Design review of a nanobody against the copper chaperone CopZ

A methionine at the very start of the chain, with its flexible, nonpolar side chain, was the most distinctive residue of this site on CopZ from Bacteroidota. The rest of the site comprised strands bearing both nonpolar and charged side chains, neighboring loops and the end of a helix.

The target sequence was: MEVLVFKTSVQNKNNVQSVSAALDALTGVLKWNFDLQDADNILRVVANDVSPRKVELTLHYAGFTCEELPD

The starting nanobody was: EVQLVESGGRLVRTGGSLRLSCAASGFTFSDAVMGWFRQAPGKEREVVAAISSSGDRTWHADFVKGRFTISRDNAKNTVYLQMNSLKPEDTAVYYCAAVTAPSYYSGGLEMYWGQGTQVTVSS

Structure prediction before any mutation:
């Protein structure tokens, strides 16, 4: 169980809703949230055995940028 | 103060069963993702199972799949690990873990740990 952190172009509640079903469908994802008060529109994902690349591709297919941030 | 207290670890024979419990306090349990980790002597701590805040999503590591089941009771602030078909390689200290947000404005998620409970599986 780990927390993955991404910079995104998701900017508002409508954007969050547009990706919510796809994020919920990722096997191994247990929780996610967006911190849209952060200038980088941070996505945090609590997961097991989930590639950060799969999260990035999920947002890309929904029309948003997503890049894993280093610890 | 966040507290996670594991119980139920003991010596059991190969093929036996055991149920671990973790009582939680000091945070909103129904908001937290809960997990079980284990650490065998000379090995790194590894995740065994995890469960979403509502309990509607679970994950189990491949090495325990079909043998261990995580569950939670949000009314009792408790997470469980049912362990069946135990093997000597399951011998480890088992730790309860919680991931929850410390505050609304931080946006962060923090991980909290229990002290662990020893499980020993004899051949």
């Amino acid at each position: 169980m780990e927390v993955l952190v991404f910079k995104t172009s998701v900017q508002n509640k409508n954007n969050v809703q547009s990706v919510s079903a796809a994020l919920d469908a990722l096997t191994g994802v247990l929780k996610w949230n967006f911190d849209l008060q952060d200038a980088d529109n941070i996505l945090r994902v609590v997961a097991n055995d989930v590639s950060p690349r799969k999260v990035e591709l999920t947002l890309h297919y929904a029309g948003f940028t997503c890049e894993e941030l280093p610890d | 103060e966040v507290q996670l207290v594991e119980s139920g670890g003991r010596l059991v024979r190969t093929g036996g069963s055991l149920r671990l419990s973790c009582a939680a306090s000091g945070f909103t349990f129904s908001d937290a993702v809960m997990g079980w980790f284990r650490q065998a002597p000379g090995k790194e701590r590894e995740v065994v199972a995890a469960i979403s805040s509502s309990g509607d999503r679970t994950w189990h590591a491949d090495f325990v799949k079909g043998r261990f089941t995580i569950s939670r009771d949000n009314a009792k602030n408790t997470v469980y690990l049912q362990m069946n078909s135990l093997k000597p390689e399951d011998t480890a200290v088992y730790y309860c873990a919680a991931v929850t947000a410390p505050s609304y404005y931080s946006g962060g998620l923090e991980m909290y740990w229990g002290q662990g409970t020893q499980v020993t599986v004899s051949s």

All structures and binding changes here were computed by a model that judged predicted interfaces, and none was measured. Numbering runs sequentially along each chain and follows no antibody scheme. Each variant carried edits to the best binder so far, called the reference. The first reference was the starting nanobody, which could not be placed reliably on CopZ.

When threonine 100 to glycine, alanine 101 to proline and tyrosine 104 to threonine were introduced into CDR3, the third binding loop, predicted binding declined. Neither design had a dependable pose, so no contacts could explain the loss.

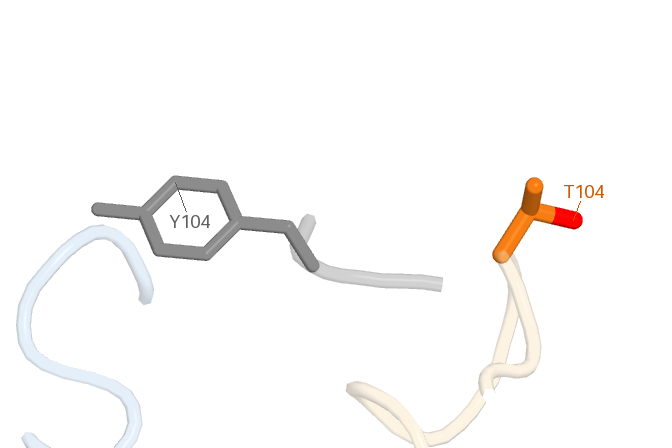
The tyrosine 104 to threonine edit, with the old binder laid onto the new pose, old side chain gray, new one orange and no target residue near enough to appear in blue. The close-ups each come from a single predicted structure, whose polar contacts are dashed; only those that persist from model to model count as bonds in the text.

The variant with methionine 34 to tyrosine in CDR1 and glycine 107 to serine in CDR3 had lower predicted affinity than the reference. Both side chains grew and gained a hydroxyl, but the binder's placement stayed uncertain and the cause unknown.

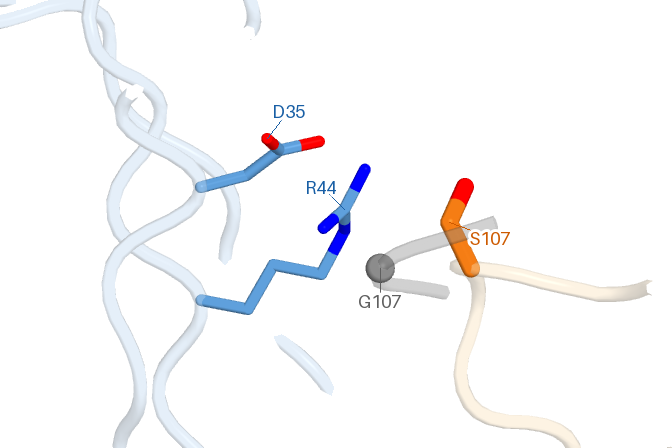
The glycine 107 to serine edit, with target Asp35 and Arg44.

If aspartate 56 to serine and arginine 57 to lysine were made in CDR2, predicted binding went up. A well-defined pose appeared, in which Lys57 hydrogen-bonded to the backbone of target Asp24, Leu26 and Val29, while Ser56 made no lasting contact. Backbone carbonyls exposed where a helix ends suit lysine's compact positive tip, although removing the neighboring negative charge may also have helped. This variant became the reference.

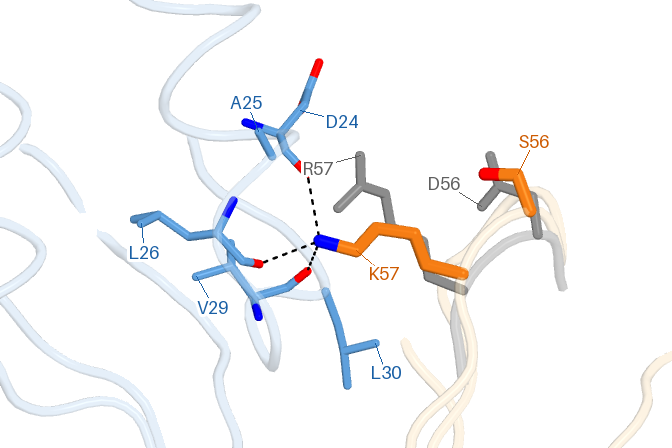
The arginine 57 to lysine and aspartate 56 to serine edits, with target Asp24, Leu26 and Val29.

When glycine 107 to arginine and leucine 109 to aspartate entered CDR3, modelled binding weakened. The backbone of Gly107 had hydrogen-bonded to target Arg44, and Leu109 had rested against target Lys31. The pose became uncertain, perhaps because Arg107 repelled the target's arginine or because aspartate could not replace leucine's nonpolar contact.

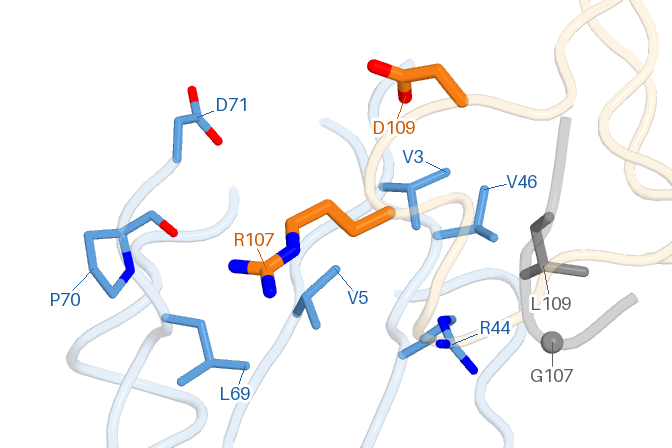
The glycine 107 to arginine and leucine 109 to aspartate edits, laid onto the earlier pose, with target Val3, Arg44 and Val46.

The variant combining aspartate 31 to tryptophan, lysine 57 to isoleucine and glycine 107 to alanine, one edit in each binding loop, had far lower predicted affinity. No reliable pose remained. The backbones of binder Asp31 and Gly107 had bonded to target Lys31 and Arg44, respectively. Isoleucine could not supply the side-chain hydrogen bonds of Lys57, a plausible cause that this variant did not isolate.

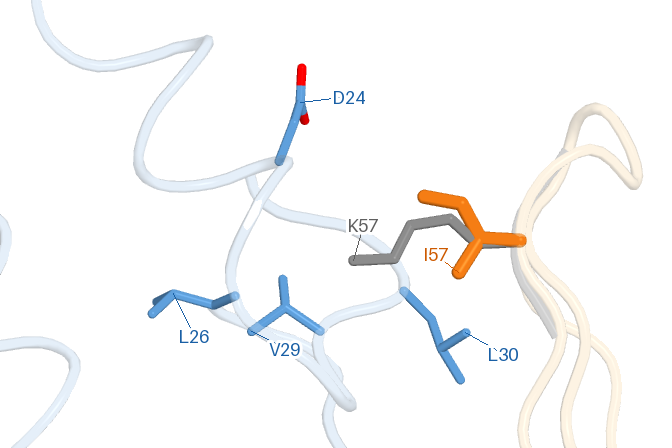
The lysine 57 to isoleucine edit, laid onto the earlier pose, with target Asp24, Leu26 and Val29.

With aspartate 31 to leucine, serine 52 to methionine and alanine 97 to valine, again one per loop, computed binding went down sharply. Binder Asp31 had made its backbone bond to target Lys31, while Ser52 and Ala97 had only grazed target Leu30 and Met1, respectively. The added nonpolar bulk may have disturbed the loops, since the binder could no longer be placed with confidence.

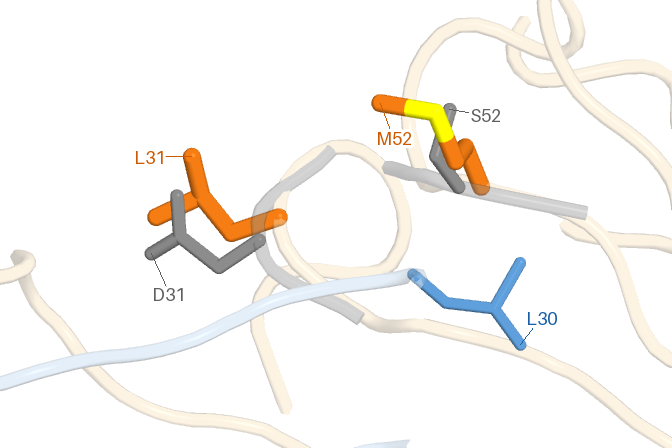
The aspartate 31 to leucine and serine 52 to methionine edits, with target Leu30.

When lysine 57 to arginine in CDR2 and methionine 111 to glutamate in CDR3 were introduced, predicted binding declined steeply. The defined pose was lost. Arginine's broad, flat tip may have fitted the target's helix end less well than lysine, consistent with the unplaced starting design. However, binder Met111 had lain against target Met1, and a negative charge there, near target Glu2, could also have been responsible.

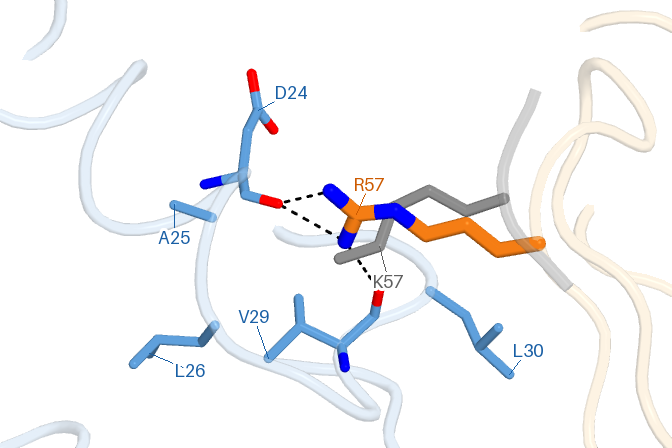
The lysine 57 to arginine edit, with target Asp24, Leu26 and Val29.

The variant with aspartate 31 to glutamate, serine 52 to proline and leucine 109 to valine had much lower expected affinity. Binder Asp31 and Leu109 had both engaged target Lys31, and Ser52 had brushed target Leu30, but no clear pose survived. Proline may have distorted CDR2, or the shorter valine may have lacked leucine's reach.

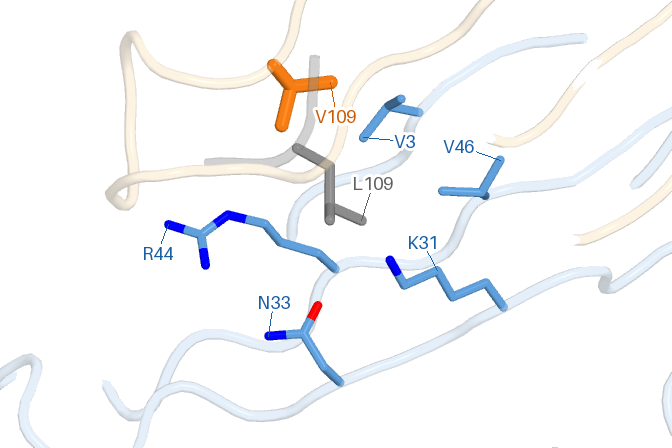
The leucine 109 to valine edit, with target Val3, Lys31 and Val46.

If glycine 35 to arginine was made in CDR1 along with glycine 108 to leucine and leucine 109 to tyrosine in CDR3, predicted binding fell heavily. The two glycines had made glancing contact with target Met1 and Arg44, respectively, and Leu109 had met target Lys31. Every replacement was larger, so crowding could explain why the pose became unreliable.

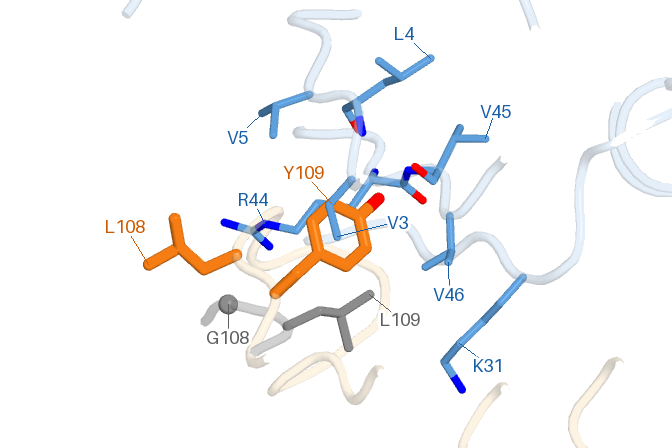
The leucine 109 to tyrosine and glycine 108 to leucine edits, laid onto the earlier pose, with target Val3, Lys31 and Arg44.

When alanine 32 to glycine in CDR1 joined glycine 107 to threonine and glycine 108 to arginine, modelled binding improved. Where Gly107 had bonded only to target Arg44, Thr107 hydrogen-bonded to target Asp35 and Arg44 and, through its backbone, to Asn33. Its hydroxyl can both donate and accept, which probably suited this mixed-charge patch. Binder Leu109 also gained contact with target Val3. Arg108 only skimmed target Arg44 and Gly32 remained out of steady contact, though either could have influenced loop shape. All three edits were carried forward.

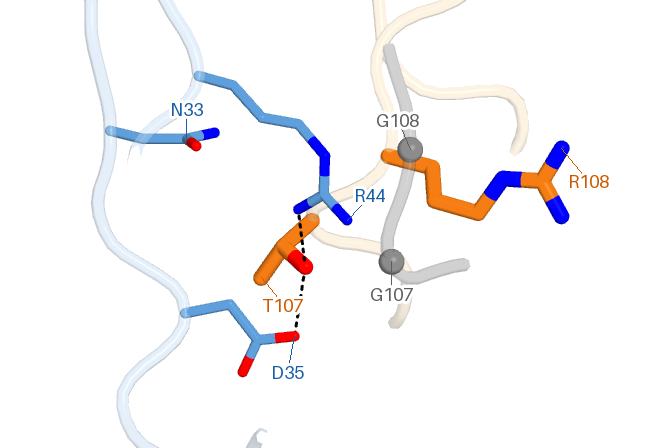
The glycine 107 to threonine and glycine 108 to arginine edits, with target Asn33, Asp35 and Arg44.

The variant with serine 52 to asparagine in CDR2, plus proline 102 to isoleucine and methionine 111 to arginine in CDR3, had higher predicted affinity. Asn52 settled against target Leu30, which serine had scarcely reached, and Arg111 exchanged methionine's packing against target Met1 for a hydrogen bond to its backbone. Position 102 still had no consistent partner, while binder Thr107 now also pressed against target Asp35. The gain could not be assigned to one edit, and the variant became the reference.

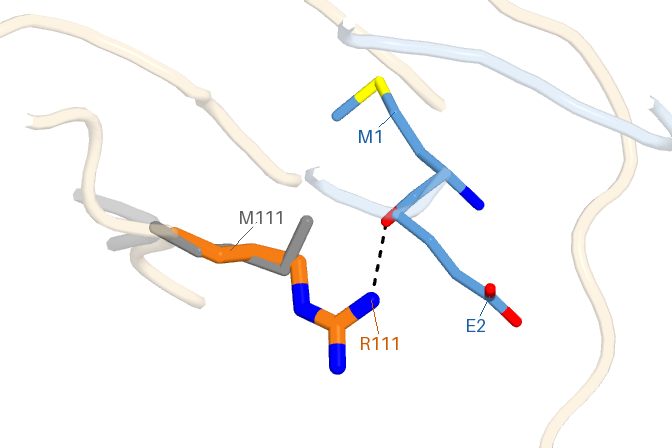
The methionine 111 to arginine edit, with target Met1 and Glu2.

With serine 53 to glycine in CDR2 and glutamate 110 to lysine in CDR3, computed binding went up. Neither position held a target contact before or after, so contacts did not explain the gain. Loop flexibility or overall charge may have mattered. Both edits were kept.

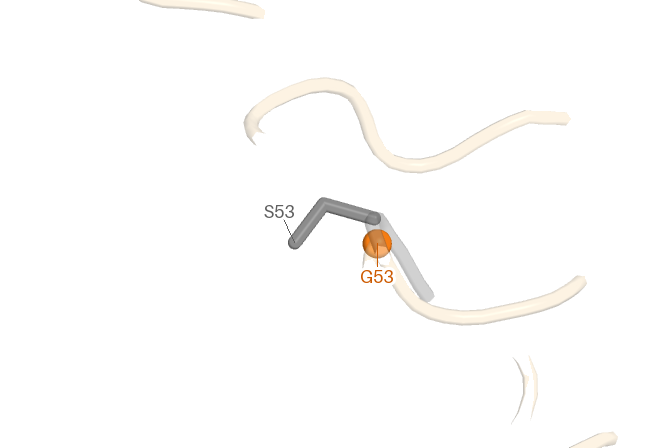
The serine 53 to glycine edit, with no target residue close enough to draw.

When alanine 101 to proline and tyrosine 105 to serine were introduced into CDR3, predicted binding held about steady. Neither the old nor the new residues consistently touched CopZ, which may explain the tolerance. The reference was unchanged.

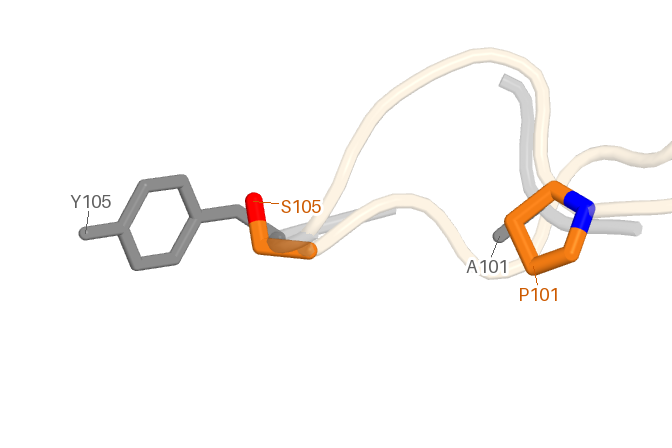
The alanine 101 to proline and tyrosine 105 to serine edits, with no target residue close enough to draw.

The variant with alanine 50 to leucine in CDR2 and threonine 107 to tryptophan had far lower modelled affinity. Ala50 had lightly touched target Met1, Leu30 and Asn48, and Thr107 had fitted against target Asn33, Asp35 and Arg44. The binder lost its defined placement, suggesting that at least one larger side chain lacked room or that threonine's hydroxyl was missed.

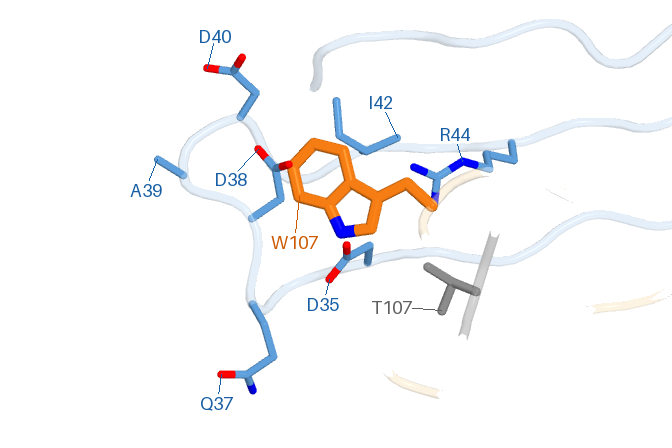
The threonine 107 to tryptophan edit, laid onto the earlier pose, with target Asp35, Ile42 and Arg44.

If threonine 107 to asparagine and leucine 109 to tyrosine were made together, predicted binding went down. Tyr109 kept leucine's contacts with target Val3 and Lys31, reached Arg44 and Val46, and hydrogen-bonded to Asn33. Binder Ala50 and Trp59 also gained packing against target Met1 and Gly28, respectively. Asn107, however, lost target Asn33 and, while still touching Asp35, bonded to Arg44 only through its own backbone. The broader contact apparently did not compensate for the rearranged hydrogen bonds.

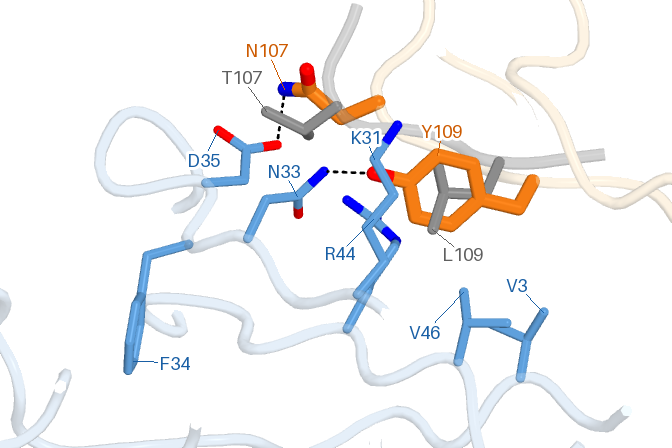
The leucine 109 to tyrosine and threonine 107 to asparagine edits, with target Lys31, Asn33, Asp35 and Arg44.

When asparagine 52 to serine and threonine 107 to glycine restored two starting residues, predicted binding declined. Ser52 had only marginal contact with target Leu30. Gly107 formed backbone bonds to target Asn33 and Arg44 but lost threonine's packing against Asn33 and Asp35. This suggested that at least one of the replaced side chains had been contributing.

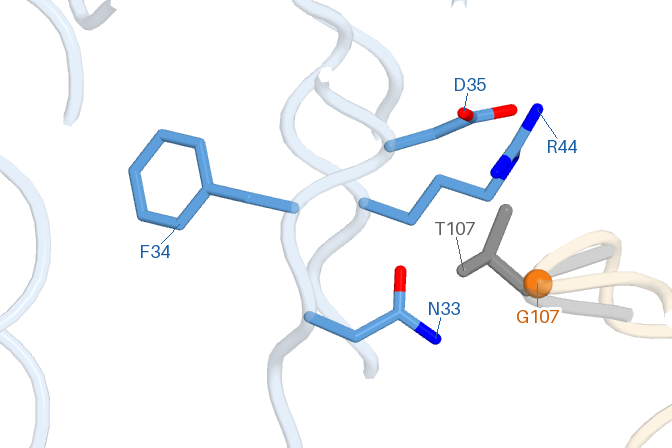
The threonine 107 to glycine edit, with target Asn33, Asp35 and Arg44.

The best design overall was the variant that added Gly53 and Lys110 to the previously retained Gly32, Asn52, Ser56, Lys57, Ile102, Thr107, Arg108 and Arg111. It had a confidently modelled interface and far better predicted binding than the starting nanobody.

Its sequence was: EVQLVESGGRLVRTGGSLRLSCAASGFTFSDGVMGWFRQAPGKEREVVAAINGSGSKTWHADFVKGRFTISRDNAKNTVYLQMNSLKPEDTAVYYCAAVTAISYYSTRLKRYWGQGTQVTVSS

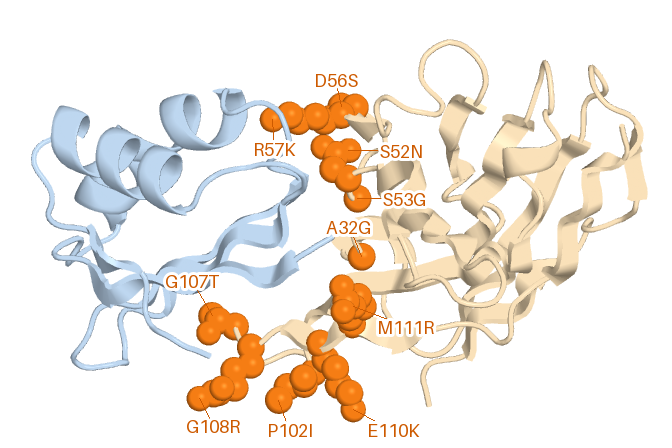
The final complex, with the target pale blue, the binder pale orange and side chains that differ from the start as orange spheres.

The predictions favored a binder that surrounded target Met1 with nonpolar side chains, here Val33, Val99 and framework Phe37, although these were never varied. Binder Leu109 covered target Val3 and Lys31, Asn52 met target Leu30, and Trp59 lay against target Asn48 and Asp49. The favored polar anchors were lysine at binder position 57 for the target's helix-end backbone, threonine at 107 for target Asn33, Asp35 and Arg44, and arginine at 111 for the target's Met1 backbone and a salt bridge with Glu2. Binder Asp31 added a backbone bond to target Lys31.

The predictions disfavored variants with bulky residues at binder positions 35, 50 or 107, acids at 109 or 111, or replacements for Asp31, Lys57 or Leu109. Binder Arg108 sat near the like charge of target Arg44, so its own value remained uncertain. Because every variant combined edits, these preferences were inferences, but together they favored a close fit and well-placed hydrogen bonds over added bulk.